# A minibinder for a Methanothermobacter MPN domain protein

The starting design was a 72-residue minibinder modelled against an MPN domain-containing protein from Methanothermobacter. Its second helix lay along a target helix, while a short strand, flanked by loops, paired with a target strand.

Target sequence: MYPMGLVEKIFALAGFKPVRRVVVDSEVMDEVLEIARRSHPHEFAALLEGRQEGEVLHVTGLIFLPSETSDEGAVMDVLMLPPFTGAVGSVHSHPGPVNLPSAADLHFFSKNGLFHLIIAHPYTMETVAAYTRNGDPVDFEVVP

Starting binder: SRAEAARRARLQRENDALDRQLRAAIRARPRNAEEDRARRKLMIDLYLAQQDISRQDPRIRIRPVFRIRPSR

Co-folded model of the target and the binder:
Amino acid sequence: MYPMGLVEKIFALAGFKPVRRVVVDSEVMDEVLEIARRSHPHEFAALLEGRQEGEVLHVTGLIFLPSETSDEGAVMDVLMLPPFTGAVGSVHSHPGPVNLPSAADLHFFSKNGLFHLIIAHPYTMETVAAYTRNGDPVDFEVVP
Amino acid sequence: SRAEAARRARLQRENDALDRQLRAAIRARPRNAEEDRARRKLMIDLYLAQQDISRQDPRIRIRPVFRIRPSR
């Protein structure tokens, strides 16, 4: 129970701002959906590039990483790499219909940014789910 | 076997060619939004082709780290 809010509260007092809105460029969203569809039934994974301006986290790009051929191998490769400047989160796809994070996903999310997308089959906006660093569901907006 | 070694050599040559094209696309400087969209589509096509090769032989790895960003 003790609070995720304590760290955020300390940051706010020091002049750091919490994220209140996440905005994803429509080009990024379209690209990840296309890649997921073209990768099916294999999982696709990438990092999300962006920046925080004030209380808005803006996702503006993709970072493609070296990968293995297995679904879990692609996630593990990302975990073994040093942090990238500008990486604010991640995206990966599930070949099944479930967009809930696994334990491995949660571990990865905790170490690799603020905002994480899971895209489940059939890879449409209706099967996208987003999560915080802690694995909690979060809303986002798609903008042109 | 000799057949397997020949297949791996072919896949490696194919991946090397894709890598060169991907690196060239990464370095390109599009003049406008249309060229940038074409560049991004090419980068995605090349990445997916490399992924297919790596699935065929896991010892052939996709090496470049690259970014796709909106140009505008």
């Amino acid at each position: 129970m003790y609070p995720m809010g304590l760290v955020e509260k300390i940051f706010a007092l020091a002049g750091f701002k919490p994220v209140r809105r996440v905005v994803v460029d429509s080009e990024v969203m379209d690209e990840v959906l296309e890649i997921a569809r073209r990768s099916h039934p294999h999982e696709f994974a990438a990092l999300l590039e962006g920046r925080q301006e004030g209380e808005v986290l803006h996702v503006t790009g993709l970072i493609f990483l070296p990968s293995e051929t297995s679904d879990e191998g692609a996630v593990m490769d990302v975990l073994m790499l040093p942090p990238f400047t500008g990486a604010v989160g991640s995206v990966h796809s599930h070949p099944g219909p479930v967009n809930l994070p696994s334990a491995a996903d949660l571990h990865f999310f905790s170490k690799n940014g603020l905002f994480h997308l899971i895209i489940a089959h059939p890879y449409t906006m209706e099967t996208v789910a987003a999560y915080t660093r802690n694995g909690d569901p979060v809303d986002f907006e798609v903008v042109p | 076997s000799r057949a397997e070694a020949a297949r791996r050599a072919r896949l490696q040559r194919e991946n090397d060619a894709l890598d060169r094209q991907l690196r060239a696309a990464i370095r390109a400087r599009p003049r406008n939004a249309e060229e940038d969209r074409a560049r991004r589509k090419l980068m995605i096509d090349l990445y997916l082709a490399q992924q297919d090769i790596s699935r065929q032989d896991p010892r052939i790895r996709i090496r470049p780290v690259f970014r796709i960003r909106p140009s505008r």

On the binder's helix, Arg40 and Asp45 formed salt bridges, and Ile44, Tyr47 and Leu48 supplied packing. On its strand, Phe66 and Ile68 made backbone hydrogen bonds to target Phe64 and Leu62, respectively.

All structures and binding effects described here came from computation, not experiment. Each step made one swap in the parent, the best design up to that point.

## The helix face

The first step, L48F, replaced a binder leucine that rested against target Arg38. The variant was predicted to bind more weakly. Phenylalanine reached target Ile35 and Ser39 as well, but the binder shifted and its Arg67 stopped packing against target Glu49. The ring probably needed more room than the site offered.

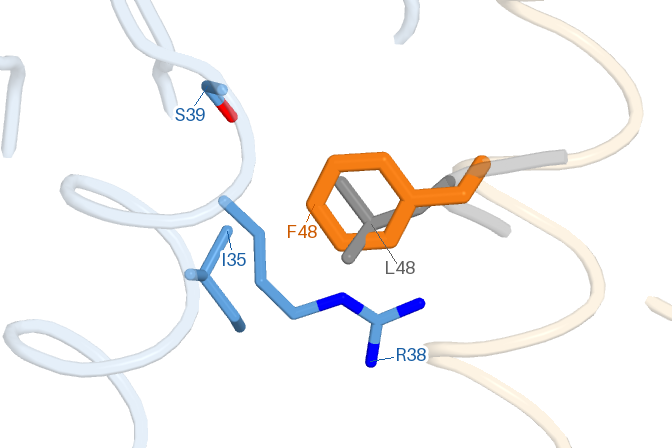
L48F beside target Ile35, Arg38 and Ser39, with the old side chain gray, the new one orange and target residues blue. These views use one predicted model apiece and draw its polar contacts as dashes; only those that persist from model to model count as bonds in the text.

Farther along the helix, R55L changed an arginine that lay against target His42. Predicted binding was about the same, and the parent stayed. Leucine kept that contact and binder Gln51 gained a hydrogen bond to target Ser39, suggesting that the arginine's charge was dispensable.

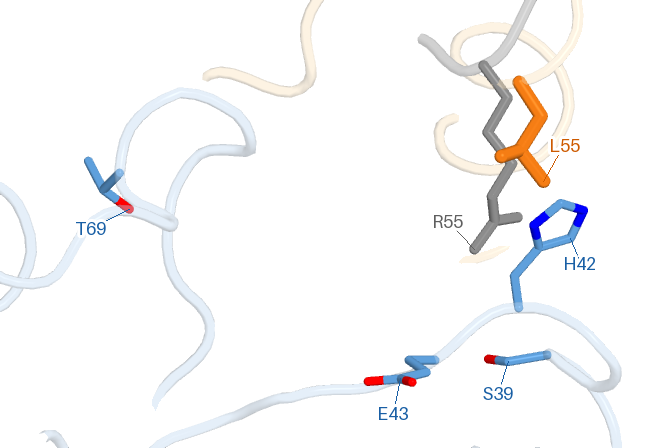
R55L with target Ser39, His42, Glu43 and Thr69.

## The strand and the salt bridges

R69K altered a binder loop arginine that packed against target Glu49 and formed a salt bridge with it. The prediction was essentially unchanged, so arginine remained. Lysine only grazed Glu49, which implied that the bridge mattered little, at least while the position stayed positive.

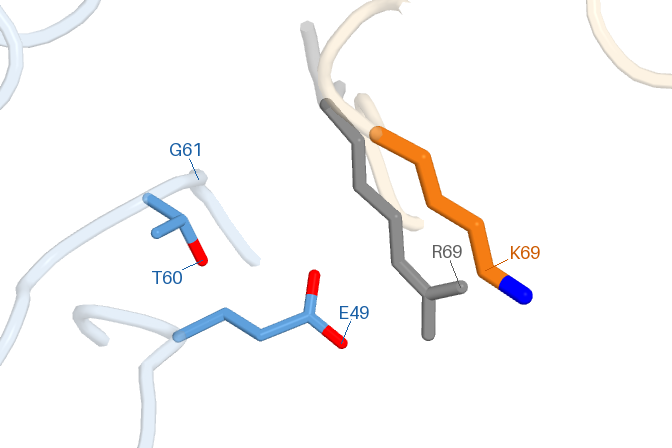
R69K near target Glu49, Thr60 and Gly61.

In the binder's strand, F66P replaced a residue that met target Phe64 through both packing and backbone hydrogen bonding. This swap was expected to hurt. Proline made no lasting contact, and the binder moved, although its Arg55 gained a hydrogen bond to target His42. Proline lacks an amide hydrogen and offers no aromatic surface, so both strand pairing and packing probably suffered.

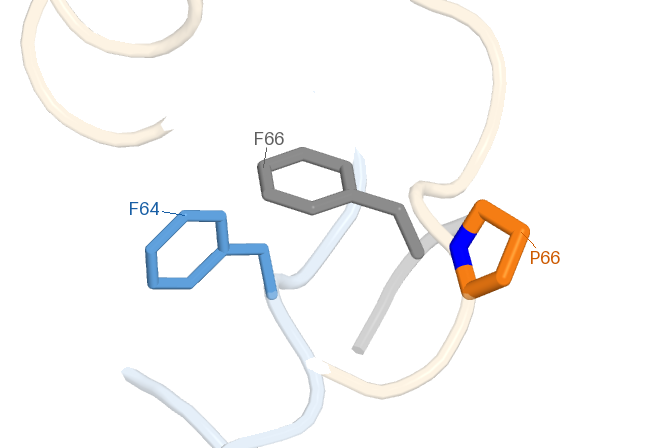
F66P opposite target Phe64.

D45E lengthened the acidic helix residue that paired with target Arg38. It came out behind in the prediction. The salt bridge survived, and binder Lys41 no longer sat near the like charge of Arg38, so the contacts did not explain the setback.

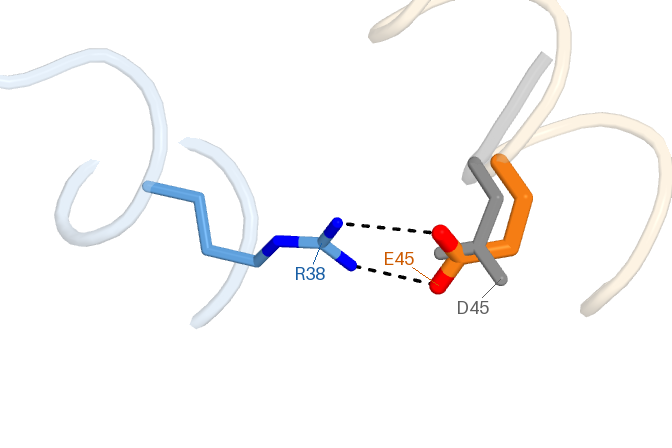
D45E beside target Arg38.

The next step, R61N, removed a binder loop charge that bridged to target Glu68. The variant tied with the parent in the prediction and was not kept. Asparagine found no regular partner. The lost bridge may have been worth little, as is common where water competes for the charges.

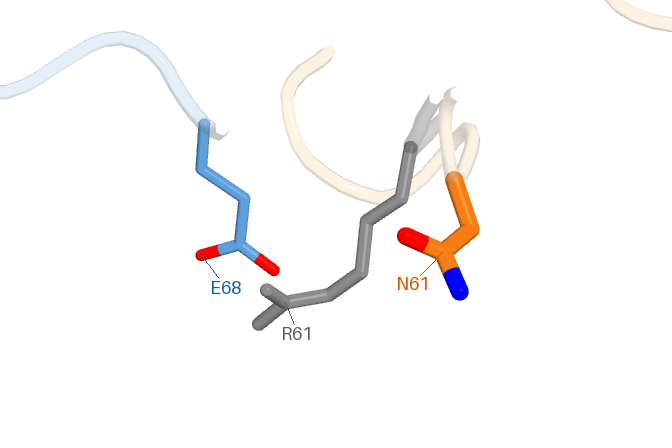
R61N with target Glu68.

## The loops and the helix's early turns

Just before the binder's strand, V65L enlarged a valine that nestled against target Leu65, Pro66 and Phe84. The variant was predicted to bind more tightly and became the parent. Leucine touched the same residues, but its longer side chain probably filled this hydrophobic patch better.

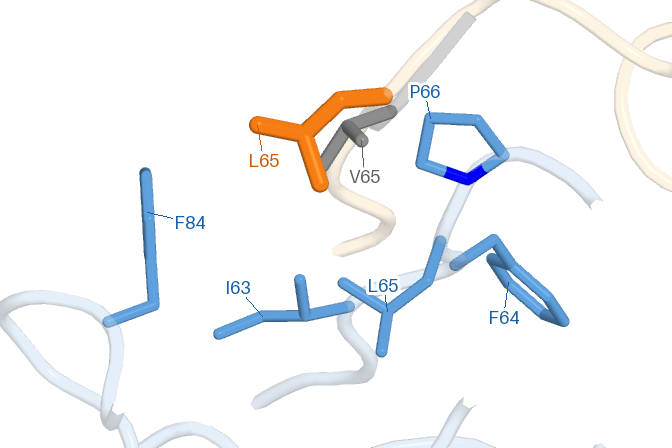
V65L among target Leu65, Pro66 and Phe84.

R40Y put an aromatic ring in place of the helix arginine that, in this parent, formed a salt bridge with target Glu31. It came out far behind in the prediction. No reliable bound arrangement emerged, so new contacts could not be assigned. A bulky, neutral ring may have been a poor match for this acidic part of the target.

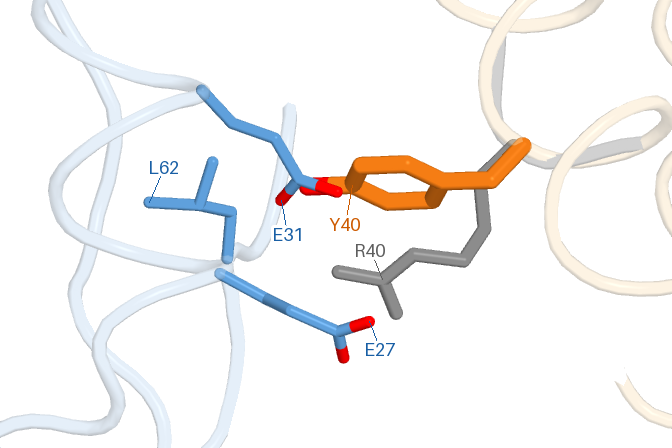
R40Y laid onto the parent's pose, near target Glu27, Glu31 and Leu62.

Near the binder's C terminus, S71G trimmed a serine that had no consistent contact with the target. The swap was expected to help and was carried forward with V65L. The glycine backbone formed a hydrogen bond with target Glu27, perhaps because glycine can adopt angles that are difficult for other residues.

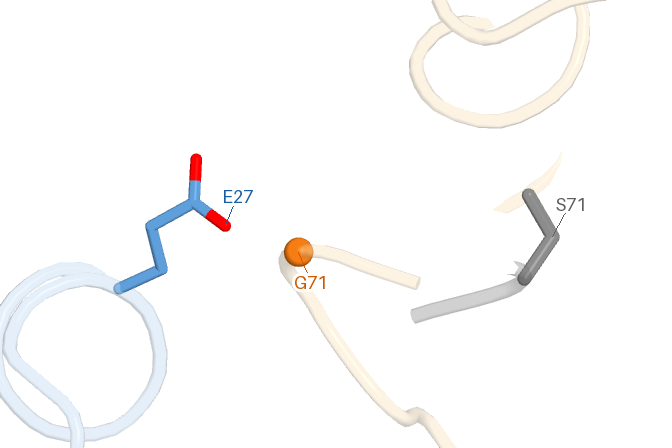
S71G near target Glu27, with the earlier binder laid onto the new pose.

R63P changed a loop arginine that only brushed target Pro66 and Glu68. The variant was predicted to bind far more weakly. Proline still skimmed Pro66, and binder Pro70 picked up packing against target Thr60, but binder Ile62 lost its backbone hydrogen bonds to target Ser67. The rigid proline probably kept its neighbour from lining up with the target.

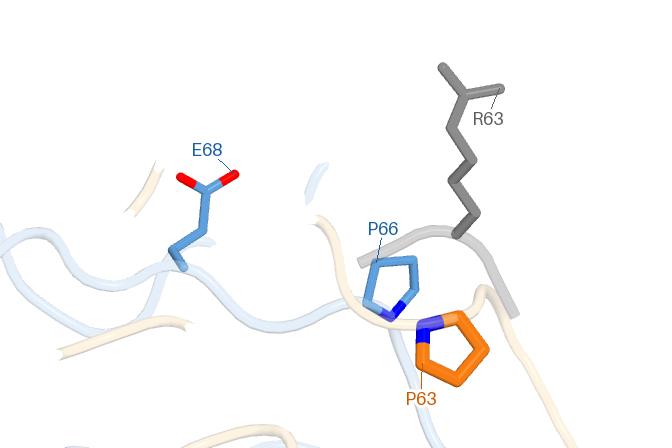
R63P beside target Pro66 and Glu68.

## Where helix and strand meet the target

I44V shortened a helix residue that leaned on target Ile35. Predicted binding hardly moved, and isoleucine was retained. Valine still reached Ile35, which apparently sufficed, even though binder Arg40 lost its salt bridge to target Glu31. Loss of that bridge alone was therefore unlikely to explain R40Y.

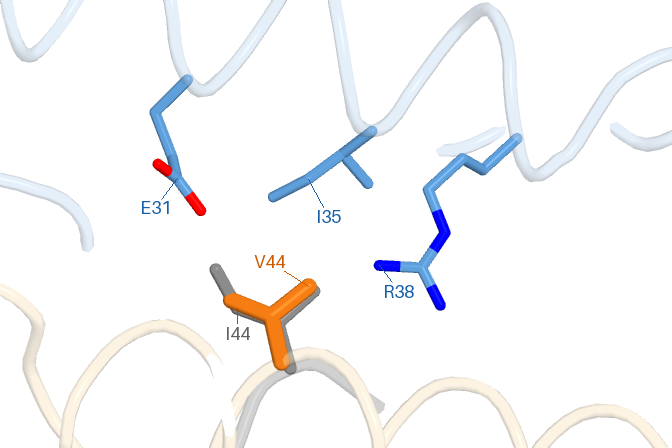
I44V with target Glu31, Ile35 and Arg38.

I68Y replaced the strand residue that paired with the backbone of target Leu62 and packed against target Phe64. The prediction put it level with the parent, which stayed. Tyrosine kept those contacts, packed against target Glu31 and Leu62, and hydrogen-bonded to Glu31. Binder Ile44 also reached Phe64, but binder Arg40 lost its bridge to Glu31, so gains and losses may have cancelled.

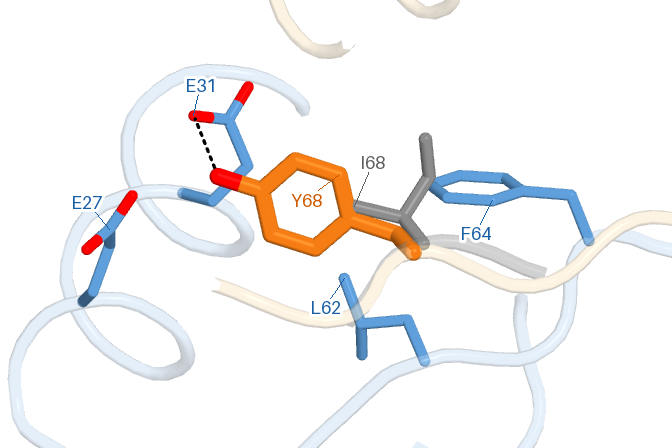
I68Y among target Glu27, Glu31, Leu62 and Phe64.

R67H exchanged a strand arginine that packed against target Glu49 and Ile63, formed a salt bridge with Glu49, and hydrogen-bonded to the backbone of target Thr85. This swap was expected to hurt badly. Histidine kept the Ile63 contact and hydrogen-bonded to Glu49, but lost the salt bridge and the link to Thr85. It probably lacked both the reach and the charge for this site.

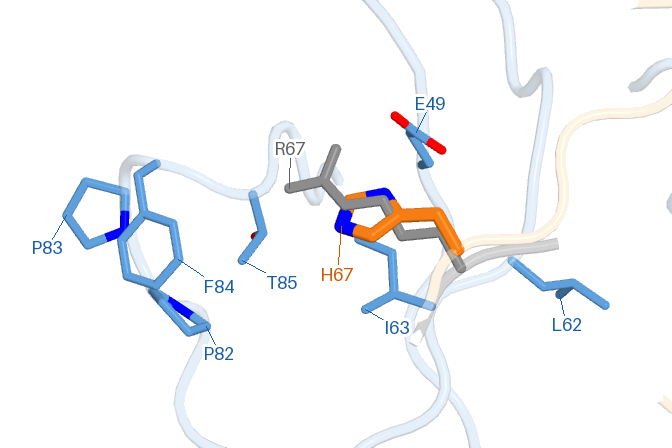
R67H with target Glu49, Ile63 and Thr85.

R69E reversed the charge of the nearby loop arginine that also paired with target Glu49. The prediction placed it far behind, with no dependable model of the complex. Since lysine had been tolerated without a salt bridge, repulsion from Glu49 was a likelier cause than the missing bridge.

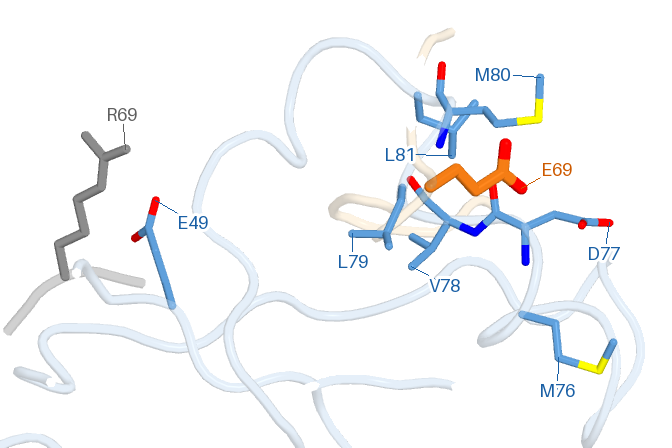
R69E laid onto the parent's pose, with target Glu49 and the stretch from Met76 to Leu81.

F66N returned to the strand phenylalanine that packed and paired with target Phe64. Much weaker binding was predicted. Asparagine preserved both kinds of contact, yet the binder shifted. Its Ile62 lost the hydrogen bonds to target Ser67 and its Leu65 left target Pro66, while its Gln51 gained a bond to Ser67. Together with F66P, this suggested that the aromatic ring helped seat the strand and adjoining loop.

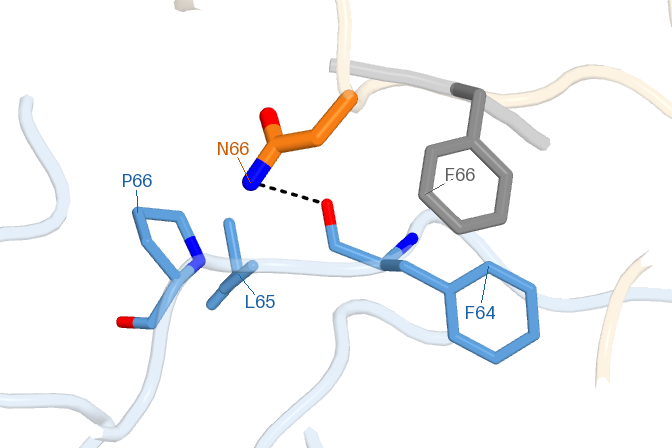
F66N beside target Phe64, Leu65 and Pro66.

On the helix, Y47W enlarged a tyrosine that rested on target Phe64. The variant came out ahead in the prediction and was kept. Tryptophan contacted both Phe44 and Phe64 of the target, and binder Arg61 gained packing against target Thr69. The broader ring probably covered this aromatic patch more fully.

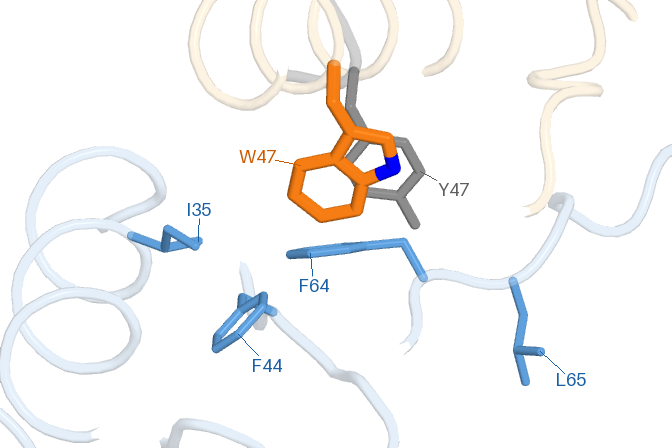
Y47W among target Ile35, Phe44, Phe64 and Leu65.

## The whole interface

The best design carried Y47W/V65L/S71G and was predicted to bind far more tightly than the start, with a confidently modelled interface.

Final binder: SRAEAARRARLQRENDALDRQLRAAIRARPRNAEEDRARRKLMIDLWLAQQDISRQDPRIRIRPLFRIRPGR

In this model, binder Pro70 packed against target Glu27 and Val28. The hydrogen bond from binder Gly71 was no longer evident, leaving the reason for that swap's benefit uncertain.

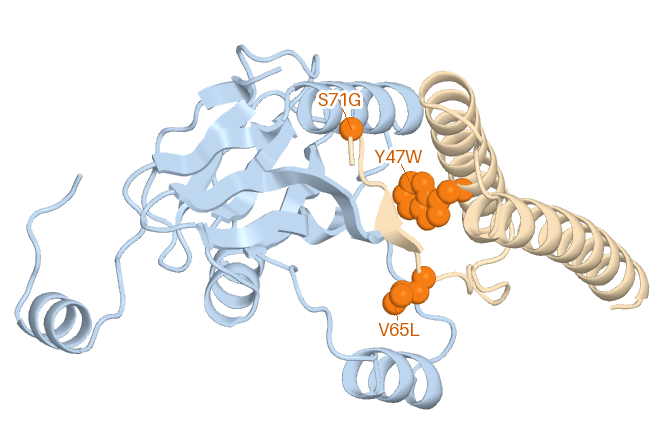
The final complex, with the target pale blue, the binder pale orange and the side chains changed by Y47W/V65L/S71G as orange spheres.

The predictions favored a binder strand paired with target Leu62 and Phe64, carrying phenylalanine at position 66 and arginine at 67 to reach target Glu49 and Thr85. In the binder's loops, they favored leucine at 65 against the hydrophobic patch, a positive residue at 69 and glycine at 71. On its helix, the preferred residues were Arg40 facing the target's acids, Trp47 over its aromatic patch, and Asp45 and Leu48 beside target Arg38.

Binder positions 44, 55, 61 and 68 tolerated the swaps tried. The changes to avoid, by these predictions, were proline at 63 or 66, asparagine at 66, histidine at 67, a negative charge at 69, a longer acid at 45, and aromatic rings at 40 or 48.